Sequence changes in a nanobody against a putative pre-16S rRNA nuclease

The target is a putative pre-16S rRNA nuclease from Planctomycetota; the chain modelled may be one domain of it. The binder is a nanobody of 112 residues.

Target sequence: MRYLGIDLGSKRIGLALGDAKGLVTPLKVLTAGASMERNAHLVLEVADEYGADEIVIGLPLNMDDTEGPQARPSRQLAEAIHQLGGPPVHLHDERLSSHAADARLRERDLTRGQKKTRQDALAAQCILQSFVEHKNESTT
Starting binder sequence: EVQLVESGGGLVQAGGSLRLSCVASGISYNLYSMAWYRQPPGNERDWVATILIRTTYYADSVKGRFTVSRDNAKNTLYLQMNSLEPEDTATYYCWDPLGDIWGQGTLVTVSS

Folding the sequences together gives this model.
Amino acid sequence: MRYLGIDLGSKRIGLALGDAKGLVTPLKVLTAGASMERNAHLVLEVADEYGADEIVIGLPLNMDDTEGPQARPSRQLAEAIHQLGGPPVHLHDERLSSHAADARLRERDLTRGQKKTRQDALAAQCILQSFVEHKNESTT
Amino acid sequence: EVQLVESGGGLVQAGGSLRLSCVASGISYNLYSMAWYRQPPGNERDWVATILIRTTYYADSVKGRFTVSRDNAKNTLYLQMNSLEPEDTATYYCWDPLGDIWGQGTLVTVSS
């Protein structure tokens, strides 16, 4: 079972790849398209290329369990994938912020552009790692 | 840059068949992740089908009647349309989501 993890941003889409054994790695960053329809096609291309069986999209929630400003785009992307008949999509509660990834990148003295690109991929990795760990606990 | 040119549209009677082509031109272009859309007269574009490396997806309204295929040696994407209905009347477009490139469209008219 392979999973494609997604951190959807307004300008970039962070991607990570993982398996049921809990091996999760950052994969790449895509430029976000102008529509969720295009974004769904871009994501499905990567999922098909890497043989992902299921997709995990981060669902940003506020600390009071209400949805944050990026929750609606994440739900729209999930719906667009569903309308295309794509693989199962999980919306995974994400409260591990990009702050942790940004802190690690600041210590590496990277350029602002390099930090942002790596931050997006690391955020996707964190989302997918959390999902796989939760799913493995439920099945063991 | 990549250019997409659709052809093969025309007038066909209900129950008939038609094969559309989408030819891609450009340096090192491949047709691995492509889509077909259609725009009925006076309406918004509707998704028809998507072909990826291993998987092909179809809209429910065309499943079993339409088939997408490609010939990478000719840089050509095909849409085989069988059992055509008047509701299939539309301008058909091919689309490259990666480059966000649309063809000019080819008109299909299905008469009763």

Every structure and every outcome described here is computed, and none has been tested by experiment. Residues are numbered sequentially along each chain, so the nanobody numbers do not follow an antibody scheme.

The site on the target has two parts. The first is a helical stretch that presents Glu37, Arg38, His41, Leu42, Leu44, Glu45, Asp48 and Glu49, a surface rich in acidic residues but interrupted by leucines and by the basic Arg38. The second is the end of another helix, at Leu84, and the loop that follows it, with Gly85 and Gly86.

In the starting model, the binder's CDR2 covers much of this site. Its Leu52 packs against target Leu44 and Asp48, its Ile53, Arg54 and Thr55 hydrogen-bond with Asp48, and its Tyr57 rests on the two loop glycines. In CDR3, Trp95, Pro97, Leu98 and Asp100 gather around target Arg38, His41 and Leu42. Framework residues Tyr37 and Trp47 reach Glu37 and Leu84, while Ser33 of CDR1 meets Glu45 and Thr50 of CDR2 hydrogen-bonds with His41.

In each round a mutation is made to the reference, meaning the best design so far. A variant predicted to bind better becomes the new reference; otherwise the reference stands.

1. The first round takes the starting design as its reference and makes the CDR3 mutation Gly99 to Thr. Gly99 sits near target Arg38 but has only marginal contact with it. Ranked against the reference, the variant is judged the better binder by the prediction, and it becomes the new reference. Thr99 is just as marginal to Arg38 as the glycine was, so the contacts do not explain the gain.

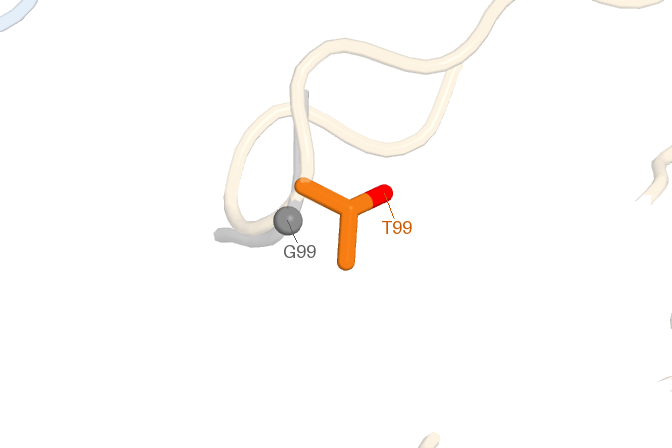
Close-up of Gly99 to Thr, with the old side chain in gray, the new one in orange and target residues in blue, though none is close enough to be drawn. Dashes in these pictures mark polar contacts in a single prediction; the text goes by what most predictions agree on, which may be fewer bonds.

2. A change is made in CDR2: Arg54 to Asn. Arg54 hydrogen-bonds with target Asp48 through its backbone, reaches the backbone of Asp48 with its side chain, and packs against the same residue. The predicted outcome for binding is a decline, and the reference is kept. Asn54 retains all these kinds of contact. It is shorter and uncharged, however, and the loss of a positive charge beside Asp48 and Glu49 is a plausible cause.

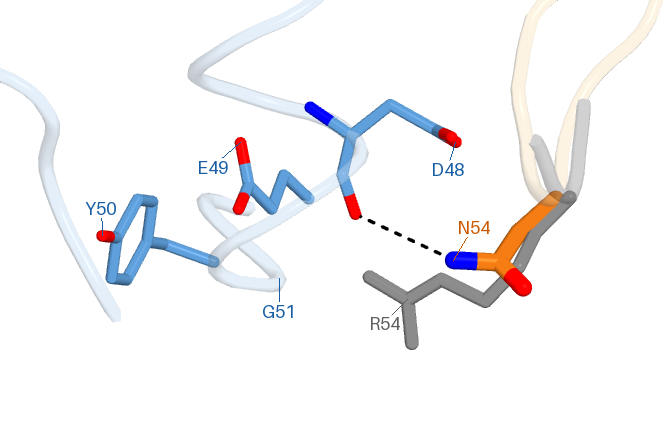
Close-up of Arg54 to Asn, with target residues Asp48, Glu49, Tyr50 and Gly51.

3. The next mutation is Leu52 to Ser, also in CDR2. Leu52 packs against target Leu44, Glu45 and Asp48. Predicted affinity for the target after Leu52 to Ser is greatly reduced, and the reference stands. The model does not settle on a reliable placement for the variant, so no new contacts can be read. Serine is small and polar, and probably cannot replace the nonpolar surface that leucine offers to Leu44.

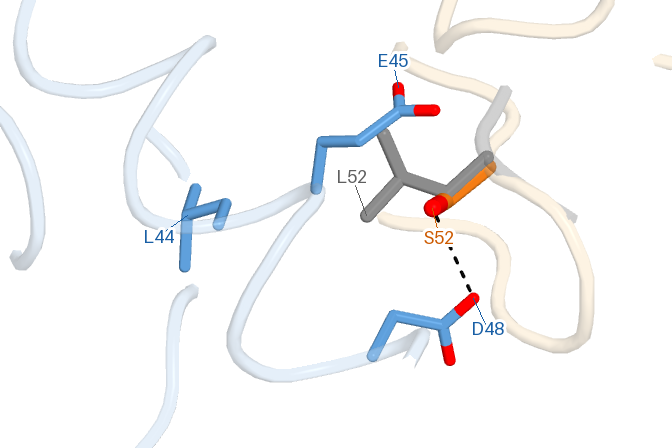
Close-up of Leu52 to Ser, with target residues Leu44, Glu45 and Asp48.

4. In CDR3, the mutation is Asp100 to Gln. Asp100 packs against target Arg38; the salt bridge between them in the starting model is not among the contacts of the present reference. Asp100 to Gln likely makes the binder a much looser one than the reference, which is retained. No dependable pose is predicted. Glutamine is both longer than aspartate and uncharged, so either difference could be responsible.

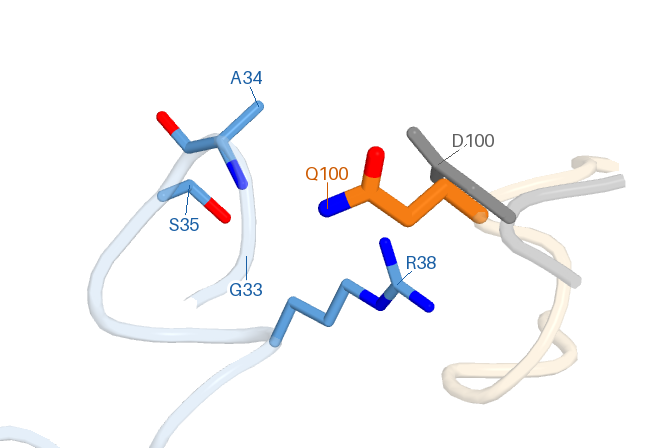
Close-up of Asp100 to Gln, with target residues Gly33, Ala34, Ser35 and Arg38.

5. The CDR3 mutation Pro97 to Glu follows. Pro97 hydrogen-bonds with target Arg38 through its backbone and packs against His41. Computationally, the binder carrying Glu97 compares very unfavorably with the reference, which does not change. Its placement on the target is uncertain, and its contacts are therefore unknown. A likely factor is the exchange of a compact, nonpolar ring for a longer, charged side chain.

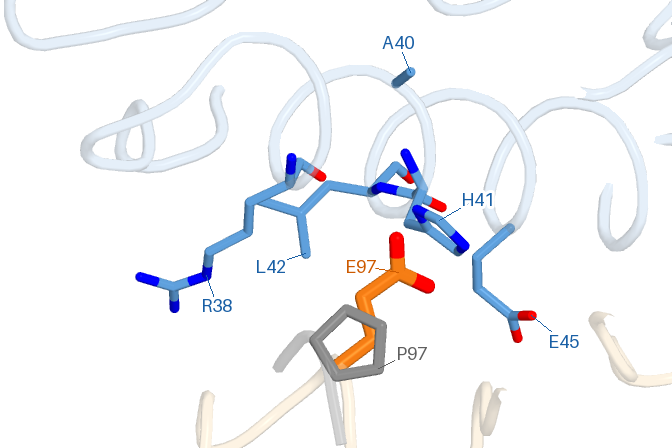
Close-up of Pro97 to Glu, with the variant laid onto the earlier design's pose and target residues Arg38, Ala40, His41, Leu42 and Glu45.

6. Position 100 is changed again, this time with Asp100 to Glu. As before, the aspartate packs against target Arg38. Ranked against the reference, the variant is judged far worse in predicted binding, and the reference is kept. Again the prediction gives no trustworthy pose. Glutamate carries the same negative charge as aspartate, so charge alone does not seem to be enough here; the extra length is the likelier problem.

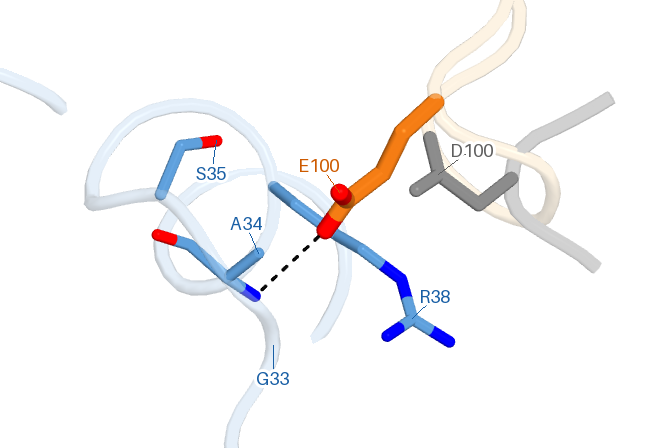
Close-up of Asp100 to Glu, with target residues Gly33, Ala34, Ser35 and Arg38.

7. A change is made at the end of CDR2: Tyr57 to Asp. Tyr57 lays its ring against target Gly85 and Gly86. The predicted outcome for binding is a steep decline, and the reference remains as it was. The variant has no well-defined pose from which to read contacts. Aspartate is short and charged, and it probably gives up most of the surface with which tyrosine covers the glycine loop.

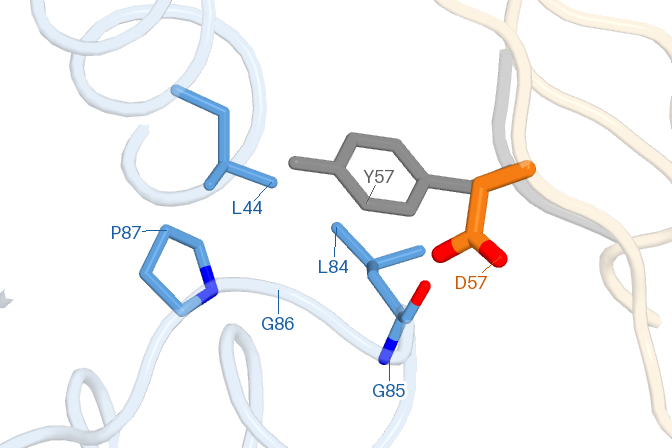
Close-up of Tyr57 to Asp, with the variant laid onto the earlier design's pose and target residues Leu44, Leu84, Gly85, Gly86 and Pro87.

8. The same position receives a different residue in the mutation Tyr57 to Arg. The tyrosine packs against target Gly85 and Gly86 without hydrogen-bonding to them. Predicted affinity for the target after Tyr57 to Arg is improved, and Arg57 is carried forward in the new reference. Arg57 still packs on both glycines and its side chain adds a hydrogen bond to the backbone of Gly85, which may account for the gain. Nearby, binder Tyr37 gains a hydrogen bond to target His41 while binder Thr50 loses its own.

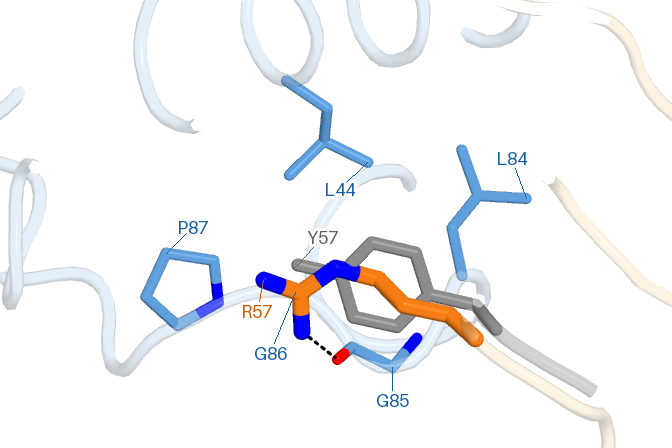
Close-up of Tyr57 to Arg, with target residues Leu44, Leu84, Gly85, Gly86 and Pro87.

9. The reference now carries Arg57, and the mutation is Arg57 to Phe. Arg57 hydrogen-bonds to the backbone of target Gly85 and packs on Gly85 and Gly86. Arg57 to Phe likely makes the binder far looser than the reference, which is retained. Phenylalanine has no polar group with which to replace the hydrogen bond. Since the pose is not reliable, the contacts cannot show whether that loss accounts for so large a drop.

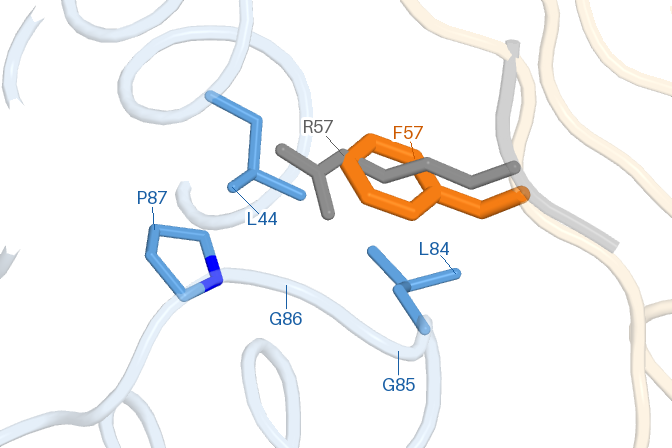
Close-up of Arg57 to Phe, with target residues Leu44, Leu84, Gly85, Gly86 and Pro87.

10. Here the mutation is Arg57 to Ala, which replaces the same hydrogen bond to the Gly85 backbone and the same packing on Gly85 and Gly86. Computationally, the binder carrying Ala57 compares very unfavorably with the reference, which stands. Ala57 makes only glancing contact with target Leu84 and Gly85. Its side chain is probably too small to cover the loop.

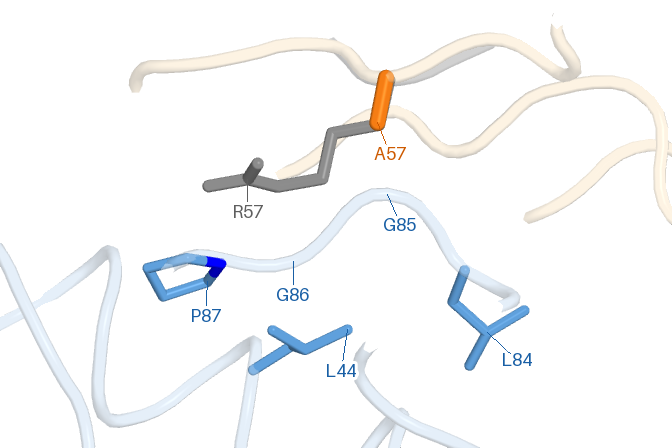
Close-up of Arg57 to Ala, with target residues Leu44, Leu84, Gly85, Gly86 and Pro87.

11. Elsewhere in CDR2, the mutation is Thr55 to Ile. Thr55 hydrogen-bonds with target Asp48 through both its backbone and its side chain. Ranked against the reference, the variant is judged far worse in predicted binding, and it is not carried forward. The model offers no firm pose for it. Isoleucine has a wholly nonpolar side chain, which cannot hydrogen-bond with Asp48, and this is the probable reason.

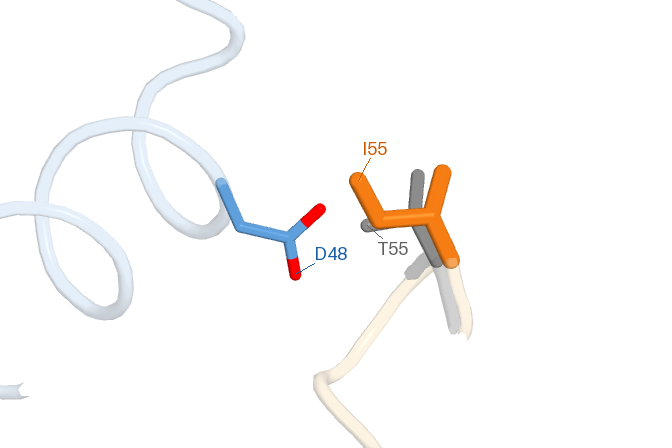
Close-up of Thr55 to Ile, with target residue Asp48.

12. A change is made in CDR1: Leu31 to Lys. Leu31 has no lasting contact with the target. The predicted outcome for binding is essentially no change, and the reference is kept. Lys31 only grazes target Glu45, although neighboring Ser33 gains a backbone hydrogen bond to that residue. The new positive charge probably makes too little contact with the acidic side chain to matter much.

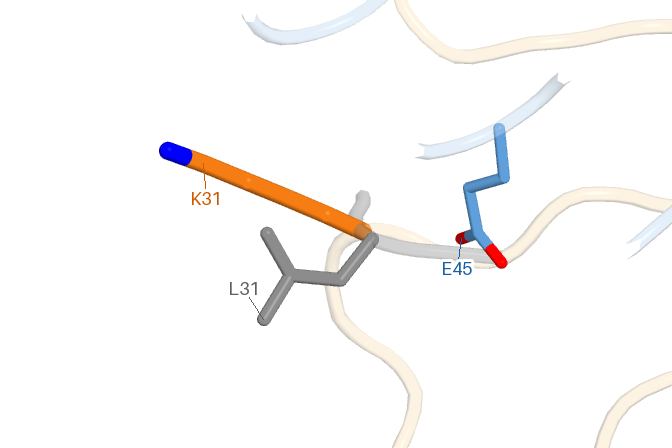
Close-up of Leu31 to Lys, with target residue Glu45.

13. The mutation Leu52 to Arg returns to the middle of CDR2, where Leu52 packs against target Leu44 and Asp48. Predicted affinity for the target after Leu52 to Arg is greatly reduced, and the reference stands. Arg52 touches the same two residues. Even with Asp48 close by, a charged side chain appears to be a poor substitute for a nonpolar one against Leu44.

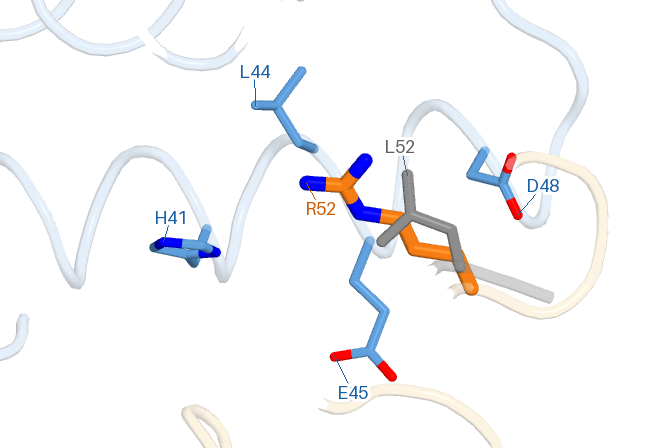
Close-up of Leu52 to Arg, with target residues His41, Leu44, Glu45 and Asp48.

14. At position 57 the mutation is Arg57 to Val, again starting from an arginine that hydrogen-bonds to the backbone of target Gly85 and packs on Gly85 and Gly86. Arg57 to Val likely makes a looser binder than the reference, which is retained. Val57 has only slight contact with Leu84 and Gly85, so lost coverage of the loop is a reasonable explanation. Around target His41, binder Thr50 gains a hydrogen bond, while binder Tyr37 exchanges its own for packing.

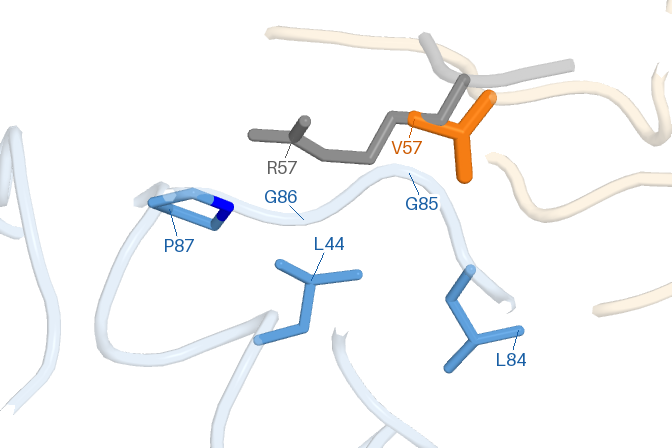
Close-up of Arg57 to Val, with target residues Leu44, Leu84, Gly85, Gly86 and Pro87.

15. In CDR3, the mutation is Pro97 to Val. Pro97 hydrogen-bonds with target Arg38 through its backbone and packs against His41. Computationally, the binder carrying Val97 compares unfavorably with the reference, which does not change. Val97 keeps the backbone hydrogen bond and the packing on His41, and also touches Leu42. Nothing in these contacts accounts for the decline.

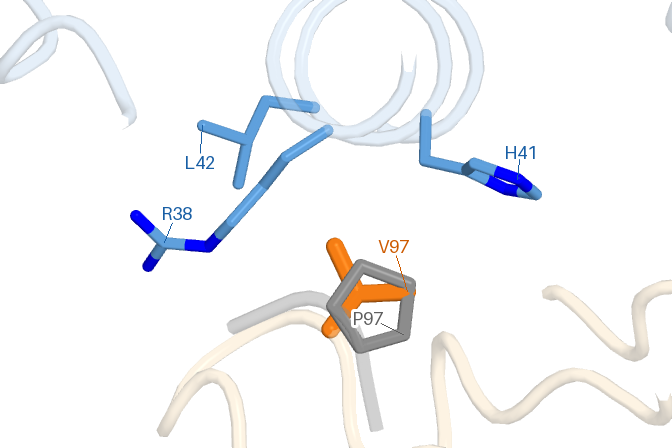
Close-up of Pro97 to Val, with target residues Arg38, His41 and Leu42.

16. CDR1 is changed once more, with Leu31 to Tyr; the leucine has no lasting contact with the target. Ranked against the reference, the variant is judged about equivalent in predicted binding, and the reference is kept. Tyr31 brushes against target Glu45, and Ser33 again gains a backbone hydrogen bond to it. The larger aromatic side chain probably finds too little target surface here to make a difference.

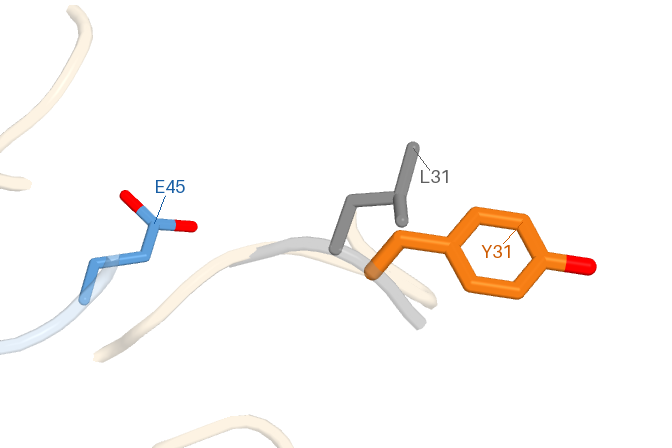
Close-up of Leu31 to Tyr, with target residue Glu45.

17. A change is made to the arginine that hydrogen-bonds to the backbone of target Gly85 and packs on Gly85 and Gly86: Arg57 to Pro. The predicted outcome for binding is little or no change, so the reference stays in place. Pro57 loses the hydrogen bond but still packs on Gly85. That remaining nonpolar contact may be enough to compensate, which suggests that the hydrogen bond is helpful but not essential.

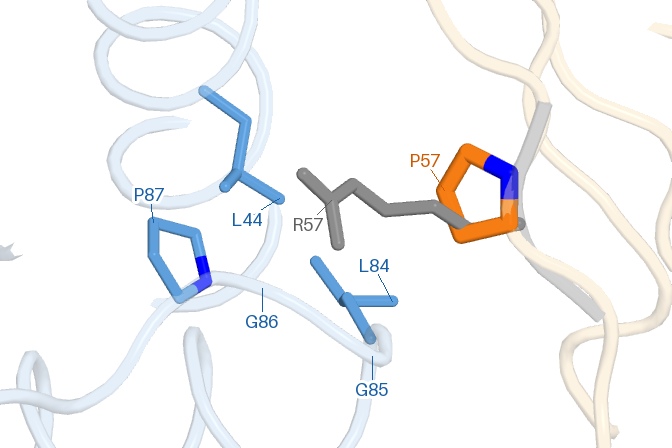
Close-up of Arg57 to Pro, with target residues Leu44, Leu84, Gly85, Gly86 and Pro87.

18. The mutation in this round is Leu98 to Arg, in CDR3. Leu98 hydrogen-bonds with target Arg38 through its backbone, while its side chain has no steady contact in the reference. Predicted affinity for the target after Leu98 to Arg is improved, and the variant becomes the new reference. Arg98 keeps the backbone hydrogen bond, packs against target Glu45 and forms a salt bridge with it. This pairing of opposite charges is the likely source of the gain. Binder Thr50 also regains its hydrogen bond to His41.

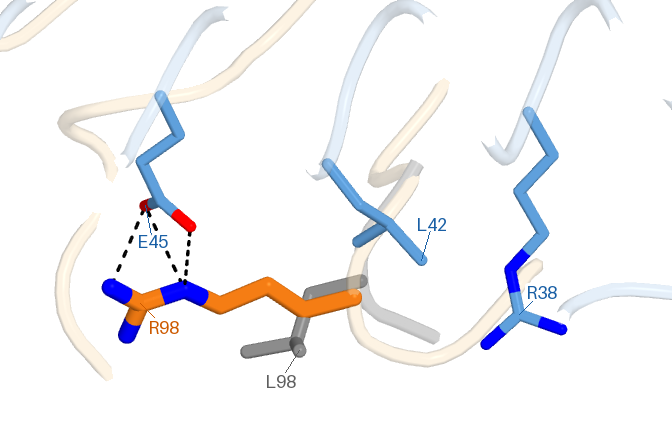
Close-up of Leu98 to Arg, with target residues Arg38, Leu42 and Glu45.

The best design overall is the one that leaves this round. It combines Gly99 to Thr, Tyr57 to Arg and Leu98 to Arg, and it is predicted to bind far better than the starting design.

Final binder sequence: EVQLVESGGGLVQAGGSLRLSCVASGISYNLYSMAWYRQPPGNERDWVATILIRTTRYADSVKGRFTVSRDNAKNTLYLQMNSLEPEDTATYYCWDPRTDIWGQGTLVTVSS

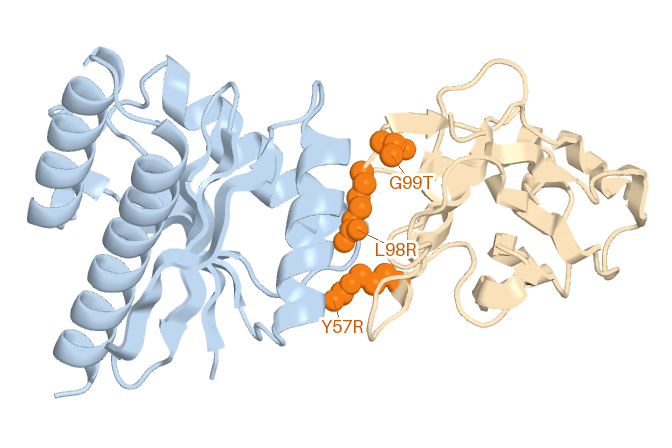
The whole final complex, with the target in pale blue, the binder in pale orange and the side chains that differ from the start shown as orange spheres.

What this target wants from a binder follows from its two surfaces. Against the acidic helix, the predictions favor a positive charge where it can reach a partner. Arginine at binder position 98 pairs with target Glu45, and arginine at position 54 is preferred to asparagine beside Asp48. Charge does not help everywhere: arginine at position 52 is strongly disfavored, as is serine, so that position calls for a nonpolar side chain such as leucine against Leu44. At position 55, threonine, which can hydrogen-bond with Asp48, is much preferred to isoleucine.

Facing the glycine loop, position 57 needs a side chain that keeps real contact with Gly85. Arginine does this with packing and a hydrogen bond, and proline does about as well by packing alone. Tyrosine is predicted to be weaker than arginine. Alanine and valine lose most of the contact and should be avoided, as should aspartate. Phenylalanine also fares badly, for reasons the contacts leave open.

Around target Arg38, the predictions favor keeping aspartate at position 100, since neither glutamine nor the equally charged glutamate is tolerated. They also favor proline at position 97, where glutamate is much worse and valine moderately so. Threonine at position 99 is preferred to glycine without a visible cause. Position 31 lies at the margin, and changes there matter little.

Ser33, Tyr37, Trp47, Thr50, Ile53 and Trp95 of the binder also contact the target in the final model. None of them was varied, so their importance is inferred from contacts alone, and keeping them is the cautious choice.